# A nanobody against a strand and helix surface of deoxynucleoside kinase

This site on a bacterial deoxynucleoside kinase poses a mixed chemical problem. A β-strand offers backbone hydrogen bonds and nonpolar side chains, while neighboring helices carry charged groups that are costly to strip of water. A binder must accommodate both.

Target sequence: MQENPYYLVIAGNIGVGKTTLTQIIEKKLGWTPYYEKVVENPYLANFYKDMARWSFHSQIFFLTQRFKSHLNFQNAGTPIVQDRSIFEDAEVFAENLYRQNLMEKQDYATYRDLYETMVQTIRSPDLILYLKASPWTLLSRIRKRWRDVERNIDKEYLFQLNLRYDYWIRKIESKFPVLMVETDQNDLLKDIEWRDKILDAILEHYRIQIRTN

Starting nanobody: AVQLQASGGGFVQPGGSLRLSCAASGFTVSTYTMGWFRQAPGKEREFVSYILSGGDTTYYEDSVKGRFTISRDNSKNTVYLQMNSLRAEDTATYYCAASPRIIISKNEDLYDYWGQGTQVTVSS

Modelled complex:
Amino acid sequence: MQENPYYLVIAGNIGVGKTTLTQIIEKKLGWTPYYEKVVENPYLANFYKDMARWSFHSQIFFLTQRFKSHLNFQNAGTPIVQDRSIFEDAEVFAENLYRQNLMEKQDYATYRDLYETMVQTIRSPDLILYLKASPWTLLSRIRKRWRDVERNIDKEYLFQLNLRYDYWIRKIESKFPVLMVETDQNDLLKDIEWRDKILDAILEHYRIQIRTN
Amino acid sequence: AVQLQASGGGFVQPGGSLRLSCAASGFTVSTYTMGWFRQAPGKEREFVSYILSGGDTTYYEDSVKGRFTISRDNSKNTVYLQMNSLRAEDTATYYCAASPRIIISKNEDLYDYWGQGTQVTVSS
């Protein structure tokens, strides 16, 4: 009866701690992780230096990687946790680039057509866990996390993504279960009791989901 | 229409107990995150406790931890705040709040619906 394993998405802006929480869920719950492959994106460094030039290339790479992850979901013998989803790639990142005039109209139209075609073949998450933080908190966390490609991130770009995330979450919350976790005053690695409450909330939703279906 | 009605406030001596009730209509309390906040005269409203939707996960502000207990009764569509070992600094107007989302937050702005409040006065 493992046709559709439980599917958790960890959503949130750059620097909010998605990868850290995904690692904790893998270690504590034994769930199958699908990490975002940021370091493997060959366009990412160039994108942060010249966003208009590299926006389409970078976004196509992430879209492709997300779709490849979905091809492997059926092989999981446990619940799945995904570090950022294909929905965020399109509805937050690509949409923001287009609205900021950092992606050409014909490129964005092609991107949307590809995304919508791919989404027809994938299933919806059972739960979206949205890690929320202020732009100031995000900037502080990015500076402490030494990824060379993220050093040059434009503060305004990060702020616009934060607004787009909040908009996207409000749009989808009537369609999908959303667990929102505000992280401004807490640290996933240091605040063990707070972190364990997040895990408890995930497990409560998981247990209710399998009991009612 | 979603409505919340807080009640059960009153006057109590230090060390006493009160139970606040938050009766809900327009939604089922088990499907919403329910919270309690309080506001003392001249101060900002502060977080007290929440209970997450769909389960038993609760969280308390440090100043009330071990003295206050949040719970719900689905048959009465009501959330409670049991307050024990009351102190003068617990004197405040207490508000219940609700969100249709599962939220882990002390931030009052993330709660969509609010009750009118009930006064708790702790004095000898």

All structures and outcomes here are computed rather than measured, and real binding may differ. Numbering is sequential along each chain and follows no antibody scheme.

Initially, the nanobody's CDR3 loop pairs its backbone with target M180 and E182, while its CDR2 loop meets the helix bearing target K197 and E204. Each variant is made from the incumbent, the best design so far, and every swap is in the binder.

## The helix face and the strand edge

The G55R and S105N variant is compared with the starting design, and its predicted binding is worse. Binder G55 originally grazes target E204, and binder S105 hydrogen-bonds to target E182. The variant cannot be placed reliably, so contacts offer no explanation.

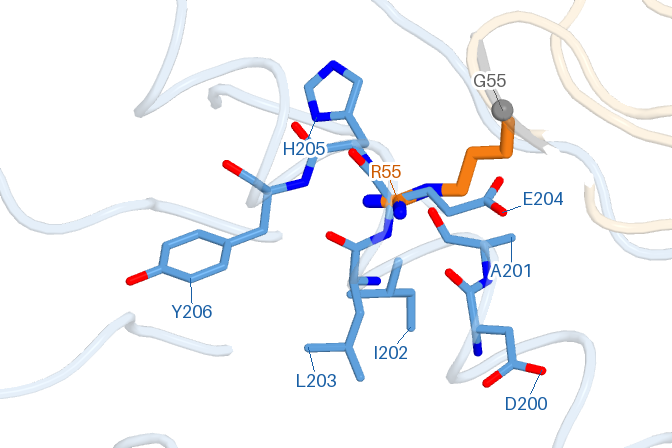
G55R, overlaid on the earlier pose near target E204, with the old residue gray, the new one orange and target residues blue. Throughout, dashed lines are the polar contacts of just the one model drawn; the discussion ignores those that don't recur across predictions.

Modelling of T57V indicates that it helps binding. Threonine hydrogen-bonds to target E204, whereas valine, with a methyl in place of the hydroxyl, rests against target K197 and D200. Binder N107 also settles against target E182. Even charged residues offer carbon surface, and fitting against this part of the helix seems worth more than the lost bond. This variant becomes the incumbent.

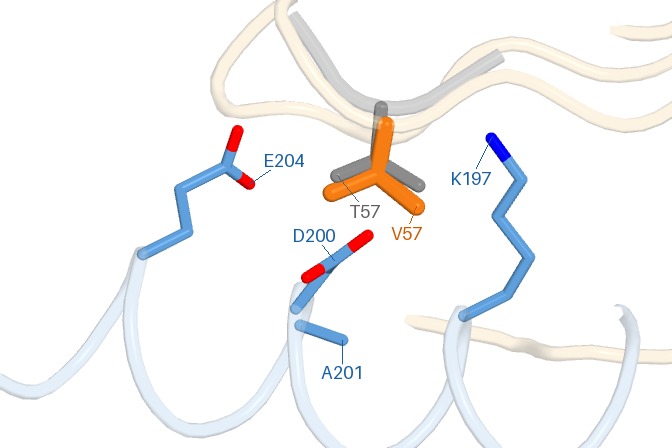
T57V beside target K197, D200, A201 and E204.

With D56T and L110D, predicted affinity rises sharply. Binder T56 keeps the backbone hydrogen bond to target E204, adds a side-chain bond and removes a negative charge beside that glutamate. Binder L110 lies against target M180 and E182; aspartate retains M180 and forms a salt bridge with target K132. Better charge matching plausibly outweighs the bonds that binder S105 and N107 lose to E182, though neither swap is isolated. Both are carried forward.

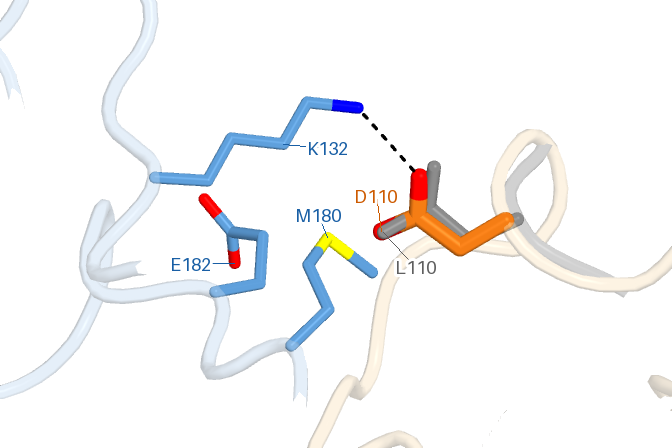
L110D with target K132, M180 and E182.

Computed affinity after S105H and D112Y stands far below the incumbent's. Histidine presses on target E182, which serine now only skims, and tyrosine hydrogen-bonds to target E173 from a previously unengaged position. Meanwhile, binder V57 loses target K197, and binder Y59 loses target E193 and W194. The new CDR3 contacts may draw CDR2 off the helix.

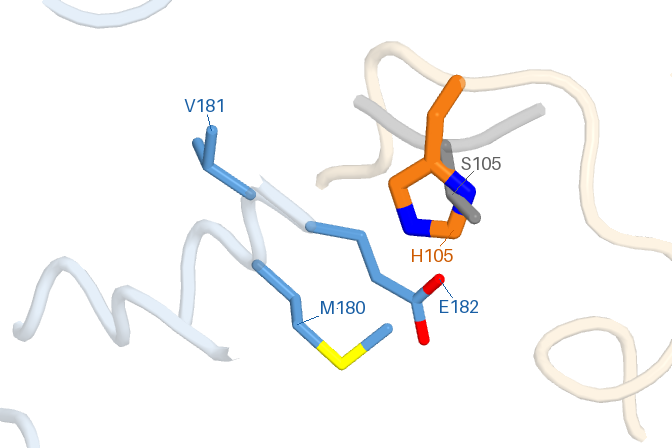
S105H near target M180, V181 and E182.

Introduced into the incumbent, the reversal V57T is predicted to impair binding greatly. Threonine regains its bond to target E204 but leaves K197 and D200. Binder G54 and T56 also lose hydrogen bonds to E204, suggesting that the restored hydroxyl competes with its neighbors.

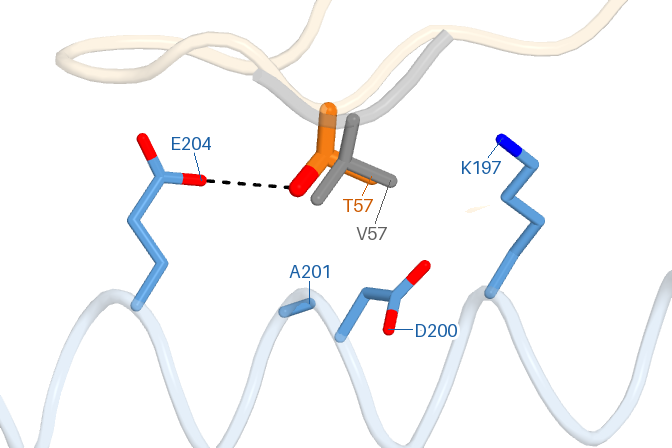
V57T beside target K197, D200 and E204.

Set against the incumbent, S105G is predicted to bind far worse. Both residues only brush target E182. CDR3 gains backbone bonds to target V178 and E182, yet binder V57 and Y59 lose the same helix contacts as in the histidine variant. Serine may maintain a loop shape that lets both loops engage, which flexible glycine would relax.

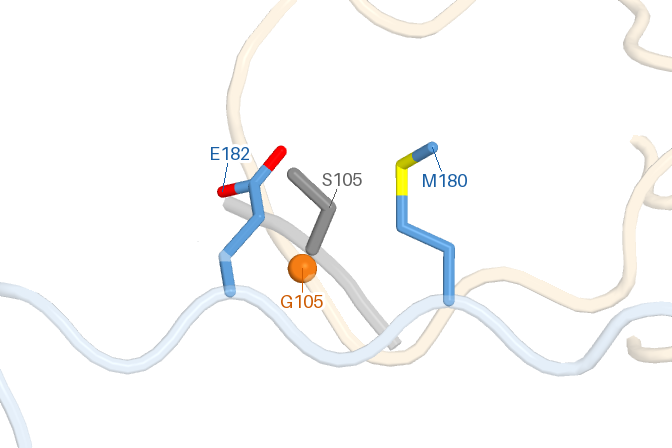
S105G near target M180 and E182.

## The CDR2 turn and the charged rim

Evaluated together, G54Y and R101K are expected to hurt binding. Tyrosine exchanges glycine's backbone bond to target E204 for a bond to the backbone of A201 and contact with A201, E204 and H205, while binder L52 loses A201. Lysine, like arginine, lies against target E173. The ring may disturb the turn, but either swap could be responsible.

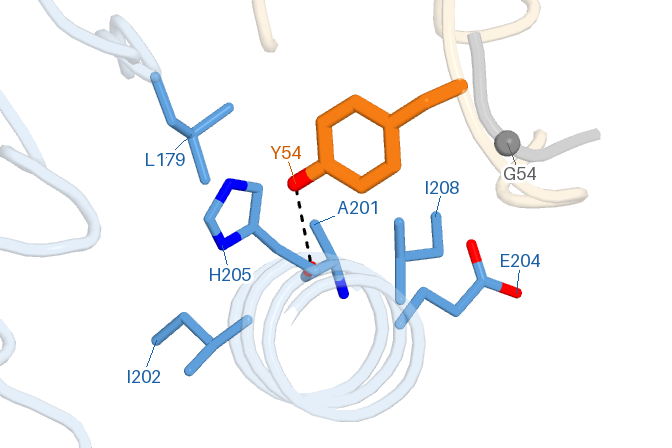
G54Y among target A201, E204 and H205.

For G55K with V57N, predicted affinity is about unchanged, so the incumbent stays. Lysine preserves glycine's backbone bond to target E204 and leans against that residue. Asparagine gives up target D200 but still touches K197 and bonds to its backbone. These gains may offset the backbone bonds that binder G54 and T56 lose to E204.

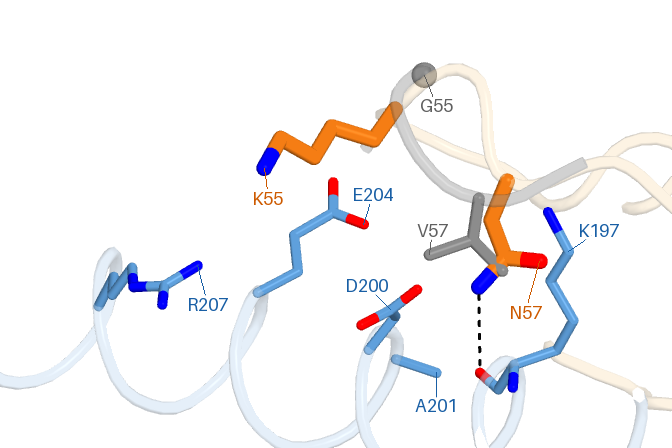
V57N and G55K with target K197, D200 and E204.

Modelled affinity after S53A and D110E falls below the incumbent's. Binder position 53 remains marginal to target E204. Glutamate keeps aspartate's contacts with target K132 and M180, but its longer chain brings negative charge near target E182. Repulsion could explain the decline, even though binder S105 and N107 regain bonds to E182; a contribution from S53A remains possible.

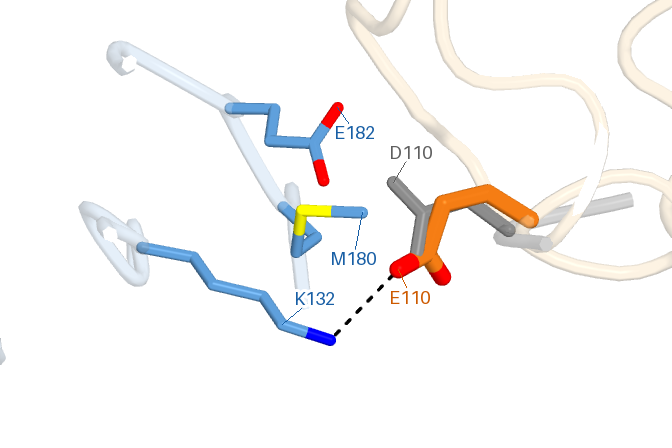
D110E with target K132, M180 and E182.

## The nonpolar patch and its flanks

In this binder, I104T is expected to weaken binding severely. Isoleucine nestles among target L179, V181 and I198 while its backbone pairs with M180 and E182. The smaller, polar threonine loses both the packing and the pairing, and binder Y59 leaves target E193 and W194. Filling this patch appears to anchor the wider interface.

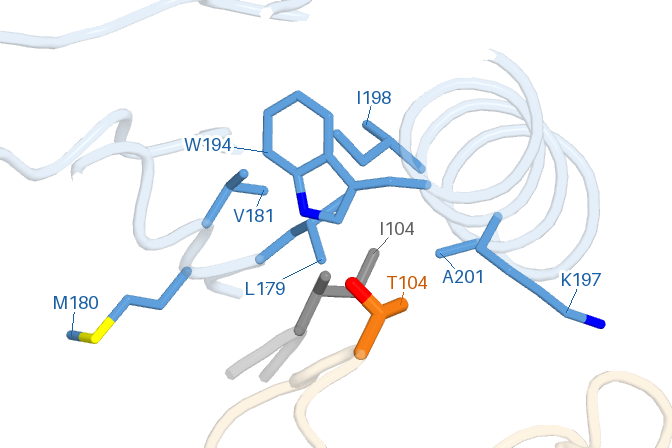
I104T among target L179, V181 and I198.

The I103V and S105R variant is judged far worse than the incumbent in predicted binding. It shortens the side chain covering target M180 and puts a long cation where serine skims target E182. No dependable arrangement emerges, leaving the cause unresolved.

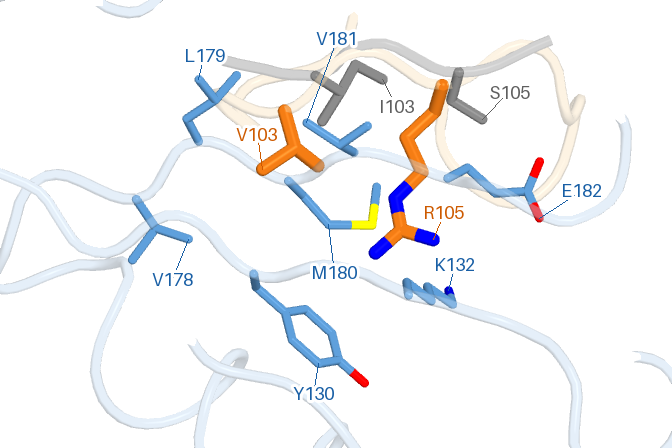
S105R and I103V, overlaid on the earlier pose near target M180 and E182.

Binding is modelled for L52F with G55D, and the pair hurts it badly. Phenylalanine touches target A201, as leucine does. Aspartate loses glycine's backbone bond to target E204, and binder G54 and T56 lose theirs too. Repulsion from E204 may dislodge the turn, although the bulkier ring could also contribute.

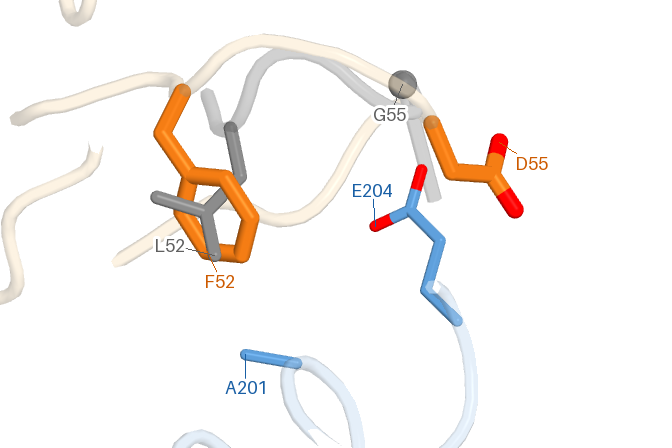
L52F and G55D beside target A201 and E204.

With Y59Q and R101E, predicted affinity drops steeply. Tyrosine spreads across target E193, W194 and K197, whereas glutamine scarcely reaches the helix. Binder position 101 still meets target E173, but now sets acid against acid. Lost aromatic packing and charge repulsion are both plausible costs.

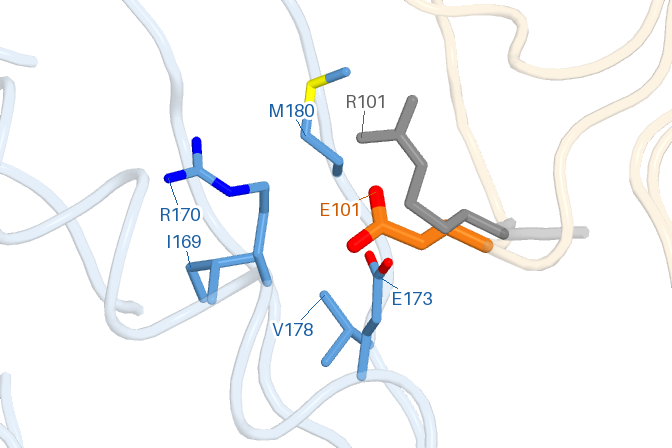
R101E near target R170 and E173.

Expected affinity after I103D and D110E lies far below the incumbent's. One swap puts a charge where isoleucine covers target M180, and the other lengthens the partner of target K132. Burying a carboxylate would probably be costly, but this complex is too uncertain to assign new contacts.

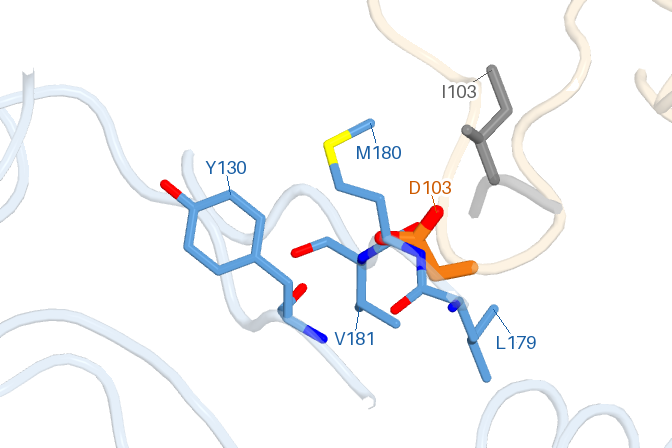
I103D, overlaid on the earlier pose near target Y130 and M180.

## Along the loop borders

On its own, N107D has essentially no predicted effect on binding. Both side chains make only glancing contact with target E182, perhaps too little for the added charge to matter. Binder R101 gains contact with target R170, and the incumbent is retained.

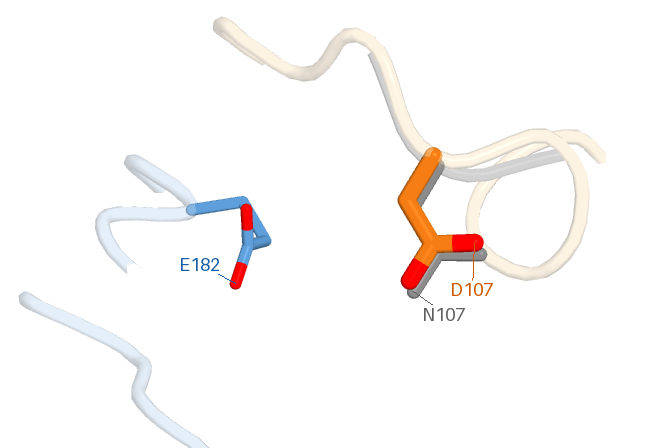
N107D beside target E182.

Compared with the incumbent, D112E is predicted to bind about equally well. Aspartate has no steady partner, while the longer glutamate forms a salt bridge with target R170. That attraction may only repay the cost of shedding water and ordering the side chain. The swap is not kept.

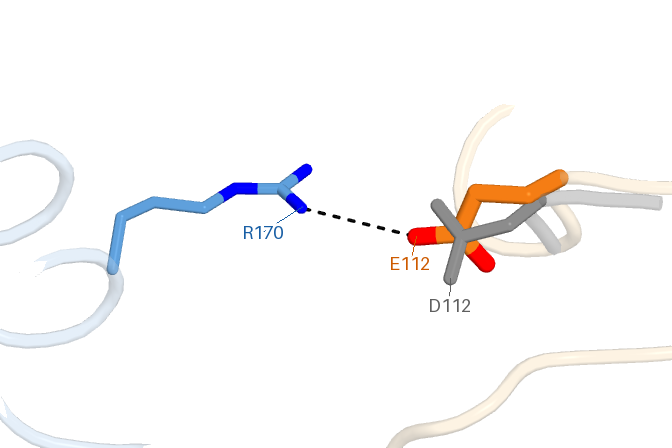
D112E beside target R170.

Modelled together, I102L and K106Q help binding. Leucine preserves isoleucine's contact with target L179 and its backbone pairing with M180. Glutamine hydrogen-bonds to target N186, where lysine merely grazes Q185 and N186. Target A201 also trades contact with binder L52 for V57. The new bond or a subtly better fit could explain the gain, and both swaps enter the incumbent.

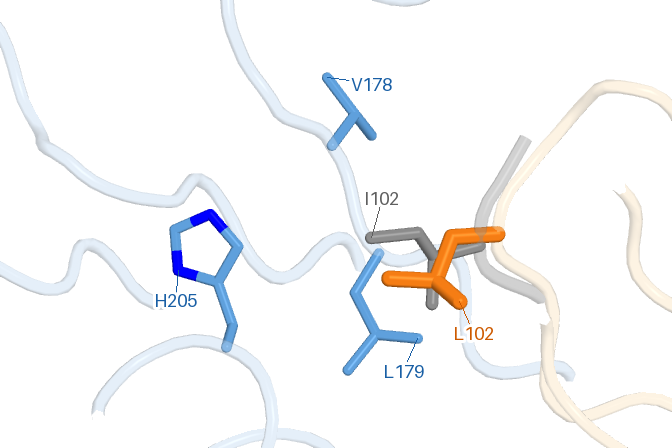
I102L near target V178, L179 and H205.

For V57N with Q106K, computed affinity stays roughly level, and neither swap is kept. Asparagine leaves target D200 and A201 but holds K197, adding a bond to its backbone. Lysine exchanges the bond to target N186 for contact with Q185 and W194. Binder I104 also reaches W194, while binder T56 loses its bonds to target E204, so gains and losses may cancel.

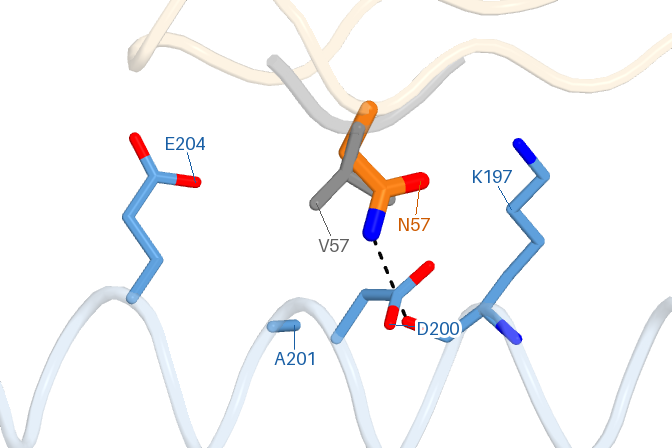
V57N beside target K197, D200, A201 and E204.

## The assembled interface

The best design overall carries D56T, T57V, I102L, K106Q and L110D. It has a confidently modelled interface and is predicted to bind far better than the start.

Final nanobody: AVQLQASGGGFVQPGGSLRLSCAASGFTVSTYTMGWFRQAPGKEREFVSYILSGGTVTYYEDSVKGRFTISRDNSKNTVYLQMNSLRAEDTATYYCAASPRLIISQNEDDYDYWGQGTQVTVSS

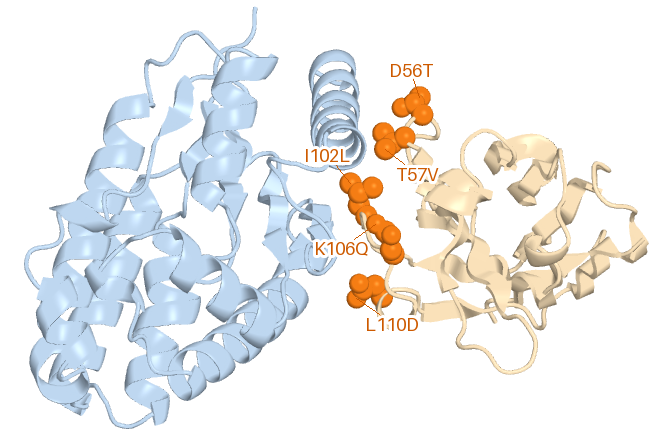
The whole final complex, with the target pale blue, the binder pale orange and side chains that differ from the start as orange spheres.

Along the strand, the predictions favor nonpolar side chains at binder positions 102 to 104, with backbone pairing to target M180 and E182. Isoleucine at 104 and serine at 105 have the clearest support, each from a single swap. Around them, the favored design places binder R101 against target E173, Q106 against target N186 and the short acid D110 against target K132, although these preferences rest on paired swaps.

Along the helix, the predictions favor a compact CDR2 turn and a neutral hydrogen-bonding residue at binder position 56 to meet target E204, with aromatic Y59 covering target E193, W194 and K197. Binder position 57 does best when it reaches K197, as valine does and as asparagine does in paired swaps.

They disfavor threonine at binder position 57 or 104 and glycine at 105. Less directly, they argue against bulk at 105, charge at 103 and acids pressed toward target E173, E182 or E204. An added contact offers little predicted benefit if it costs the other loop its hold.